Designing a helical minibinder for a transcription regulator

The site on this transcription regulator poses a mixed chemical problem: aromatic and aliphatic side chains lie among charged ones, so a binder must cover nonpolar surface while leaving each charge a partner or access to water. The binder is a helical protein of 83 residues. All structures and outcomes here are computed predictions, and none has been checked by experiment.

Target sequence: MSALGEQKRYSEMTKQELQQEIAELTEKARKAERMGMVNEYAVYERKIAMAKAYLLDPNDFQPGEIYEIEGDPGEYFKVRYLKGVFAWGYRLKGNGEEEALPISLLCKPNR

Starting binder: PVERLERLLDEMPDALANLEVDDRQALIREYTQAFEDEARRVEREYGGDPEIMAQLDELQRAFSASVRWFQKFVEDMLAARAQ

Structure prediction before any mutation:
Amino acid sequence: MSALGEQKRYSEMTKQELQQEIAELTEKARKAERMGMVNEYAVYERKIAMAKAYLLDPNDFQPGEIYEIEGDPGEYFKVRYLKGVFAWGYRLKGNGEEEALPISLLCKPNR
Amino acid sequence: PVERLERLLDEMPDALANLEVDDRQALIREYTQAFEDEARRVEREYGGDPEIMAQLDELQRAFSASVRWFQKFVEDMLAARAQ
């Protein structure tokens, strides 16, 4: 079971391995948050977003649709293009600059 | 004609997702160099083809956006280390 000091790529992990990784990262994020360690918290949030993206199906996301961005209230992201676990698009209230986000950060604004 | 660029764009996020900060920085530089070299080759060989040049432009924007996500990741890691 041990990862012998080498880190396995998320694409090579099983769903169970990814879920365990996310659980461990979430606990580290909670600890960092309680201790006021804002930079460490931000790192764990990014790691969680990357790992979660590999549990999702890119086909559940559609080009042309608008999503909320997790953790950024009031920010909306219009998807232009999806490839692998990333979505490319732009923020509606931004300067039109194209951004890439893991699909795990995209939330449906209305059911 | 743009297949190698597409492969670089596809491979980079997975290769970078689970690395220590110094290795992540080094690999970002490697992918960026490889992508830029291949983009220049495509422009040199296919610069007269508007369809290919449009594909190249789209891929360059996508690659730059992906790099920015990982550069912000590195910035957060460096800030955490400096605490």

Each mutant is made from the best design so far, called the parent, and is compared with it. Edits are always in the binder and are carried forward only when the mutant outperforms its parent.

1. Q: What does A to K at position 79, in helix 3, do? A: Predicted binding is unchanged. Lysine rests against target N39 as alanine does, and its positive charge finds no new partner.

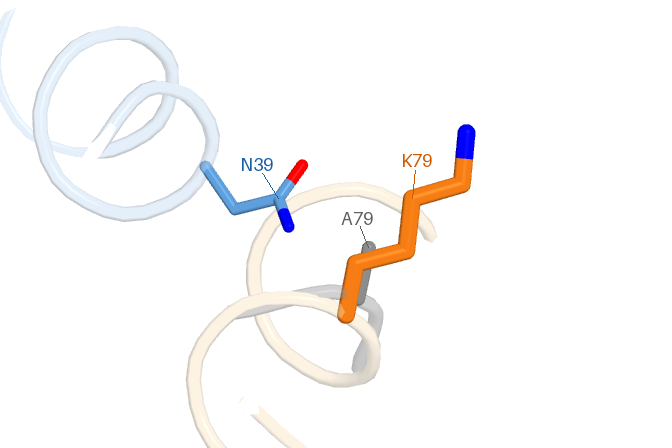
A to K at position 79 beside target N39, with the old side chain gray, the new one orange and the target blue. In every panel, a dashed line is a polar contact in that particular model; only those that persist from model to model count as bonds in the text.

2. Q: What follows from N to G at position 18, in the loop after helix 1? A: Predicted affinity stays about level. Binder N18 lies against target Q7 and Y10 and hydrogen-bonds to the backbone of target K8, whereas glycine makes no lasting contact. Binder R68 also loses its salt bridge to target E97, and binder W69 its packing against target M50. The contacts do not explain why these losses cost so little.

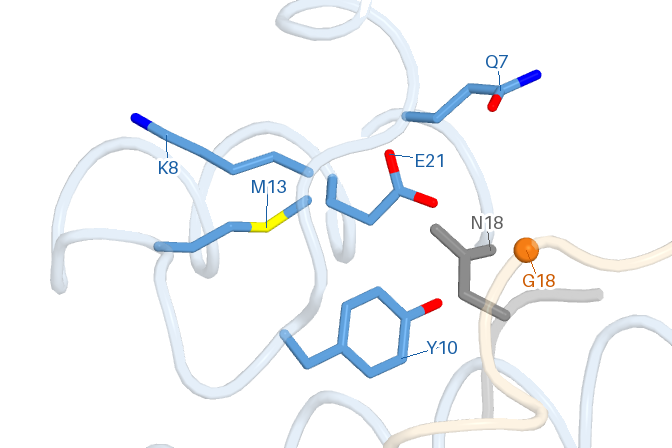
N to G at position 18, with target Q7, K8 and Y10.

3. Q: How does the binder respond to L to V at position 9, in helix 1, with K to L at position 72, in helix 3? A: The predicted effect is neutral. The shorter valine still reaches target W88, and position 72 only grazes target R46 with either side chain.

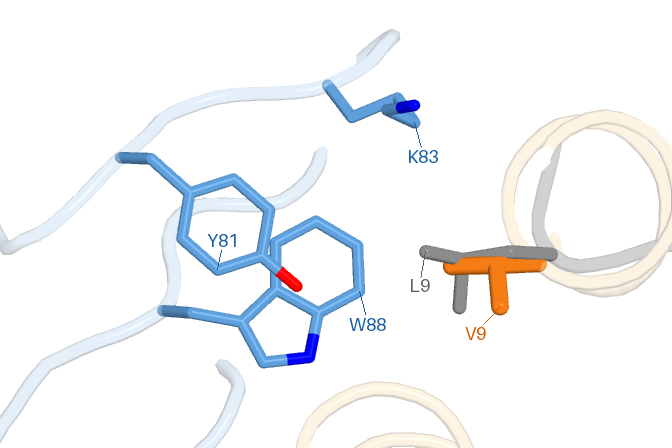
L to V at position 9, with target Y81, K83 and W88.

4. Q: What about E to R at position 36, in helix 2, with W to F at position 69, in helix 3? A: Predicted binding is reduced. Position 36 has no stable contact with the target either way. Binder W69 nestles among target R46, M50, F86, L101, P102 and L105, while phenylalanine keeps only M50, F86 and P102. The smaller ring is the likely cause, although the edits are not tested separately.

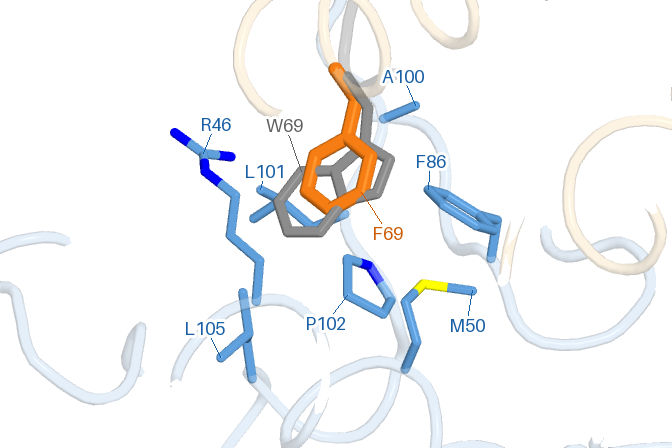
W to F at position 69, with target R46, M50, F86, L101, P102 and L105.

5. Q: What does S to A at position 66, in helix 3, do? A: Predicted affinity is higher, and this mutant becomes the parent. Both residues only brush target W88 and A100, and binder D76 loses its packing against target A42, so the contacts offer no clear reason. Alanine may help by favoring the helix or by removing a hydroxyl from nonpolar surroundings.

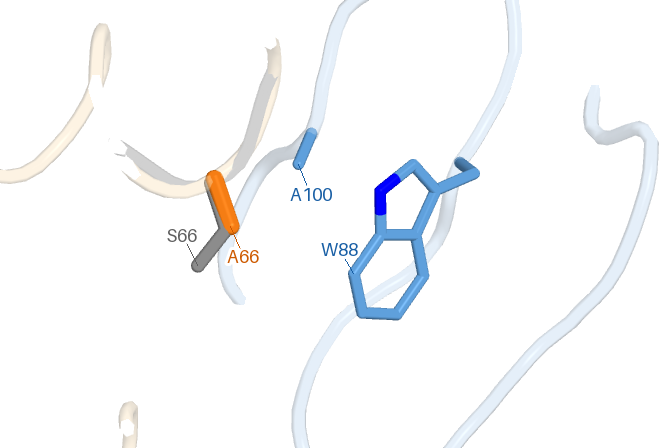
S to A at position 66, with target W88 and A100.

6. Q: What happens with D to E at position 14, in helix 1? A: Predicted binding is essentially unchanged. The longer acid keeps hydrogen bonds to target S11 and Y54 but gives up the salt bridge to target R9 and the bond to the S11 backbone. Binder A17 also loses touch with target Y10. The surviving bonds may be enough here.

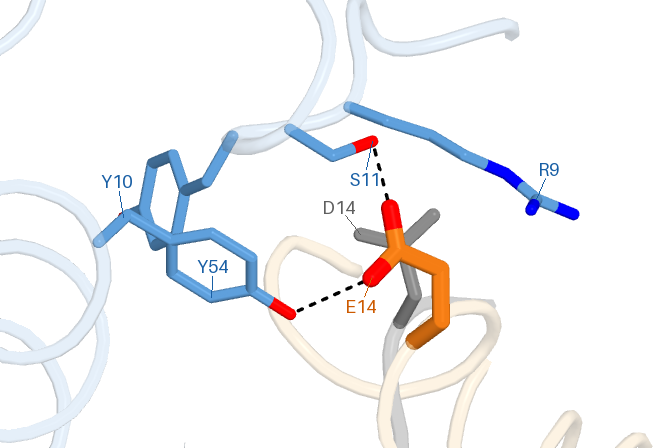
D to E at position 14, with target R9, S11 and Y54.

7. Q: How does D to A at position 76, in helix 3, fare? A: The predicted effect is negligible. The salt bridge to target R46 disappears, and alanine merely skims target N39, A42 and V43. A new backbone hydrogen bond from binder W69 to target R46 may compensate, as may the separation of binder R61 from the similarly charged target R80.

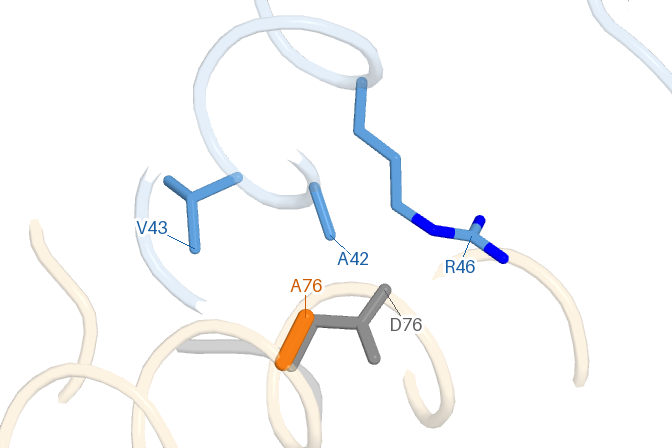
D to A at position 76, with target A42, V43 and R46.

8. Q: What comes of A to Y at position 17, in helix 1, with W to Y at position 69? A: Predicted affinity is lower. Binder Y17 keeps contact with target Y10, reaches target R9 and hydrogen-bonds to target E21, but neighboring binder N18 loses its hold on target K8 and Y10. Binder Y69 retains only target F86 and P102. Either edit could be responsible, though a smaller ring again appears to leave the tryptophan's pocket underfilled.

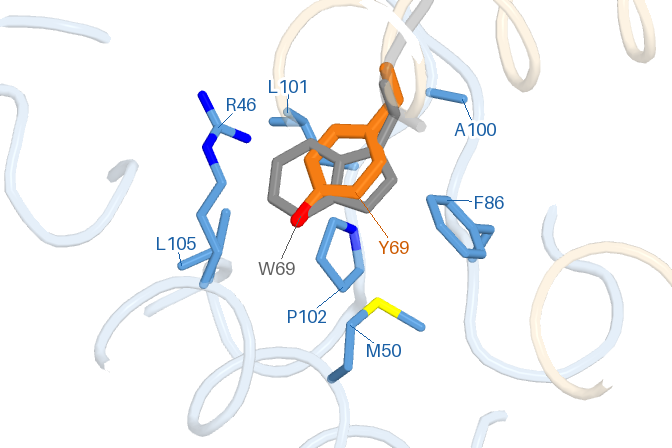
W to Y at position 69, with target R46, M50, F86, L101, P102 and L105.

9. Q: What follows from A to G at position 80, near the end of helix 3? A: The predicted effect is negative. Alanine's methyl group sits against target N39 and E40, which glycine hardly reaches. Lost packing and a more flexible helix plausibly outweigh a new contact between binder A17 and target M50.

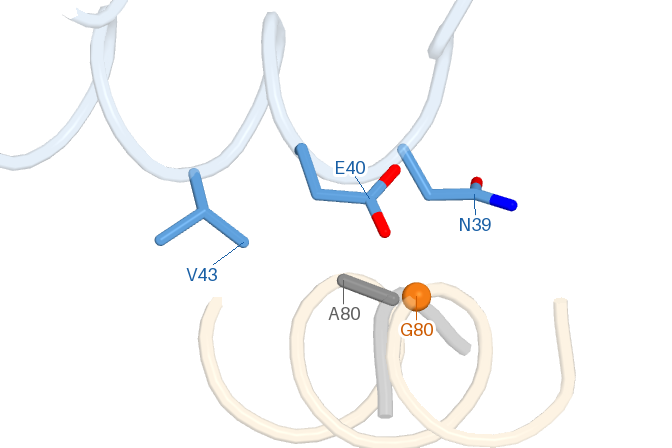
A to G at position 80, with target N39, E40 and V43.

10. Q: What does N to G at position 18 do now that the parent carries A66? A: Predicted binding is reduced. Glycine again gives up the contacts with target Q7, K8 and Y10. Since the same local loss is tolerated in mutant 2, the value of this loop may depend on the rest of the binder; the contacts do not settle why.

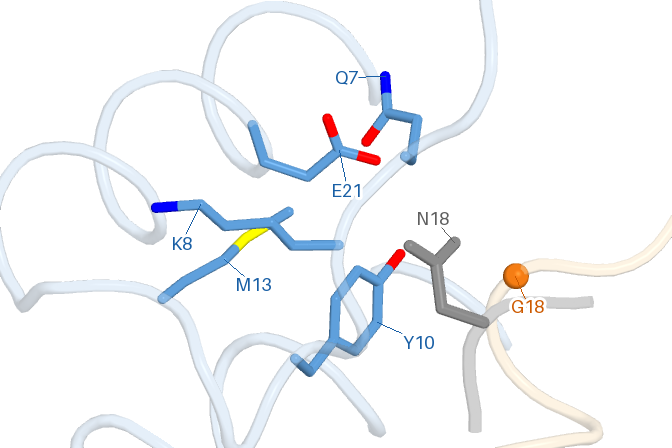
N to G at position 18, with target Q7, K8 and Y10.

11. Q: What about E to D at position 6, in helix 1, with A to G at position 62, in helix 3? A: Predicted binding is improved, and both edits pass into the parent. Binder D6 forms a salt bridge with target K83, which E6 scarcely contacts, while binder D10 loses its own bridge to that lysine. Binder G62 keeps the backbone hydrogen bond to target W88 without alanine's packing. A better placed charge or a closer approach to W88 could help, but neither edit can be credited alone.

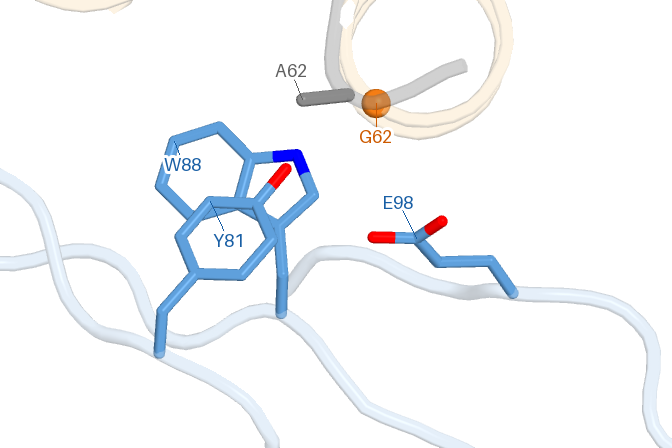
A to G at position 62, with target Y81, W88 and E98.

12. Q: How does A to M at position 79 fare? A: Predicted affinity is about the same. Methionine, like alanine and lysine, contacts only target N39, suggesting that extra length has little to reach here.

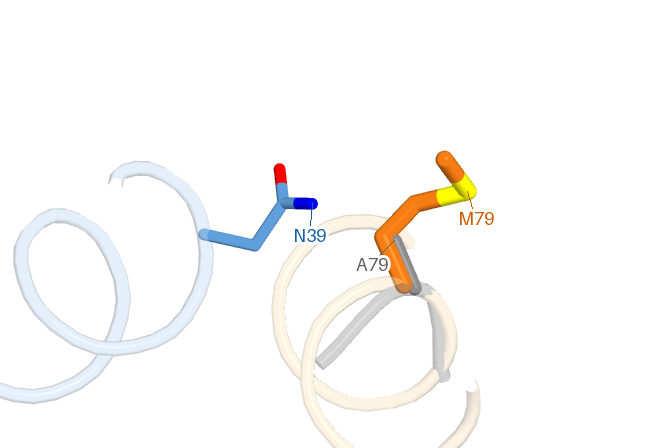
A to M at position 79, with target N39.

13. Q: What happens with R to D at position 61 and K to Q at position 72, both in helix 3? A: Together they leave predicted binding unchanged. Binder R61 sits near the positive target R80 but pairs with target E98. Aspartate removes that repulsion only to face a like charge in E98, while binder G62 gains a backbone hydrogen bond to the same glutamate. These changes may cancel. At position 72, glutamine leans on target R46 as lysine does.

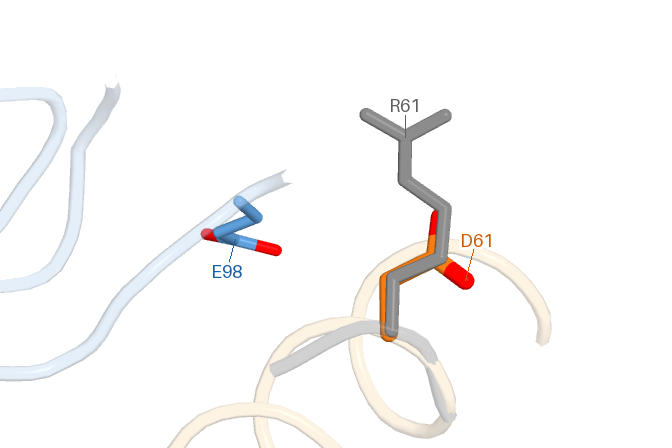
R to D at position 61, with target E98.

14. Q: What does E to D at position 58, in helix 3, do? A: The predicted effect is neutral. Both acids form a salt bridge with target R80, whose long, flexible side chain probably accommodates either length.

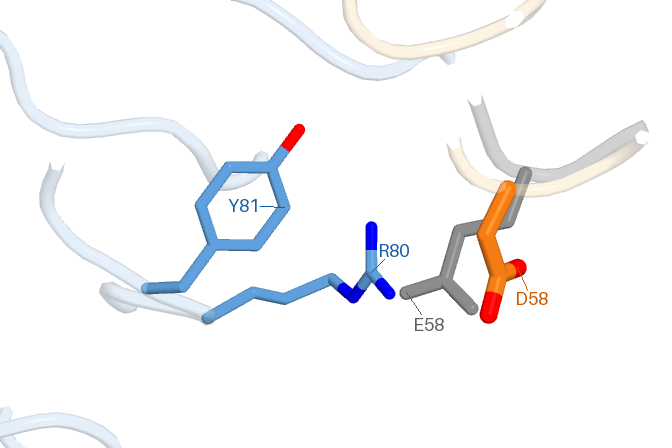
E to D at position 58, with target R80 and Y81.

15. Q: What comes of N to G at position 18 with G to A at position 62? A: Predicted affinity is much lower. The loop again lets go of target Q7, K8 and Y10. Binder A62 presses against target W88, this time without the backbone hydrogen bond. Binder D14 gains bonds to the target backbone but loses its salt bridge to target R9, and binder A65 and R68 lose packing against target E98 and E97, respectively. Disturbing both regions at once may explain the large drop, though each edit's share is unknown.

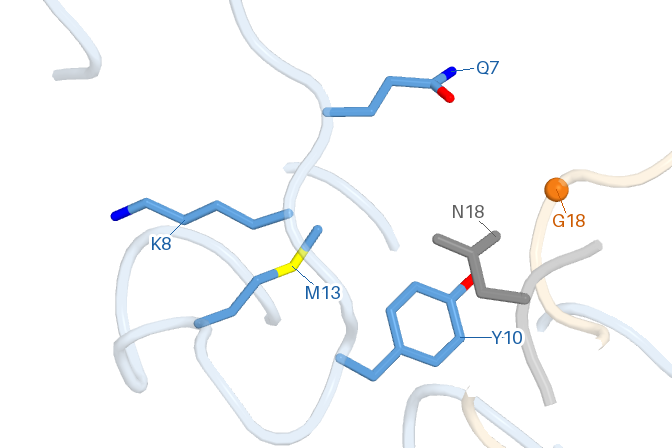
N to G at position 18, with target Q7, K8, Y10 and M13.

16. Q: How does the binder respond to F to L at position 73, in helix 3? A: The predicted effect is positive, and the edit is kept. Phenylalanine lies against target R46 and K47, whereas leucine lies against V43 and R46. Binder D76 trades its salt bridge to target R46 for packing against target A42. The branched aliphatic side chain may fit this face of the target helix better than a flat ring.

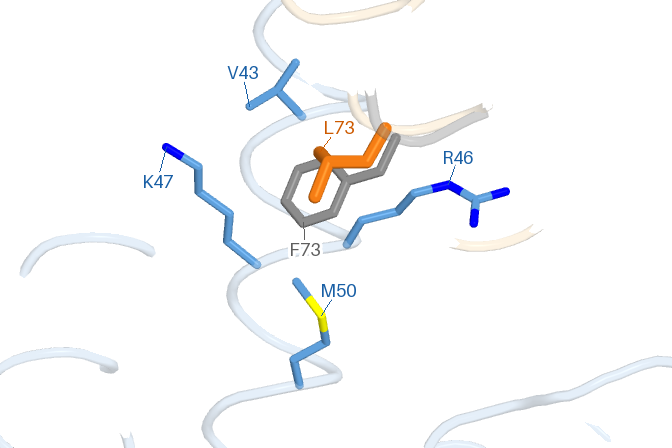
F to L at position 73, with target V43, R46 and K47.

Mutant 16 is the best design overall, with predicted binding much improved over the start. It carries E to D at position 6, A to G at position 62, S to A at position 66 and F to L at position 73.

Final binder: PVERLDRLLDEMPDALANLEVDDRQALIREYTQAFEDEARRVEREYGGDPEIMAQLDELQRGFSAAVRWFQKLVEDMLAARAQ

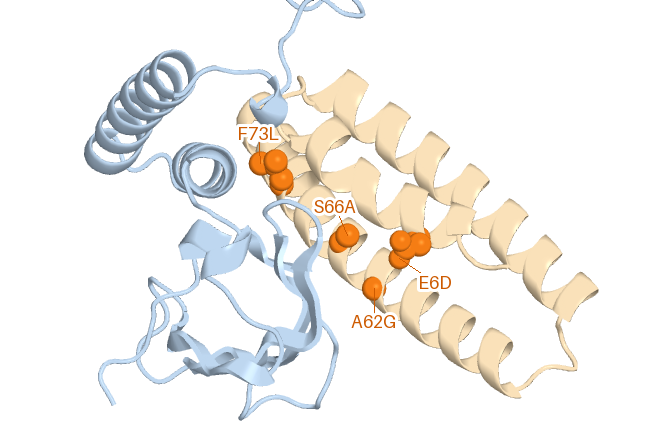
The final complex, with the target pale blue, the binder pale orange and side chains that differ from the start as orange spheres.

The predictions favor a nonpolar center on binder helix 3: tryptophan at position 69, reaching target M50, F86, L101, P102 and L105, with alanine at 66 and leucine at 73. Binder P13, F70 and M77 add nonpolar contacts, although no mutant tests them. Around that center, the predictions favor asparagine at 18 to bond with the target backbone, alanine at 80 against target N39 and E40, and the combination of aspartate at 6 near target K83 with glycine at 62 beside target W88.

Either acid serves at binder positions 14 and 58, the salt bridge from 76 appears dispensable, and longer side chains at 79 bring no predicted gain. The predictions disfavor glycine at 80 and, in the later parents, at 18, especially together with alanine at 62. Smaller aromatic rings at 69 are probably also best avoided, though both are tested only alongside another edit.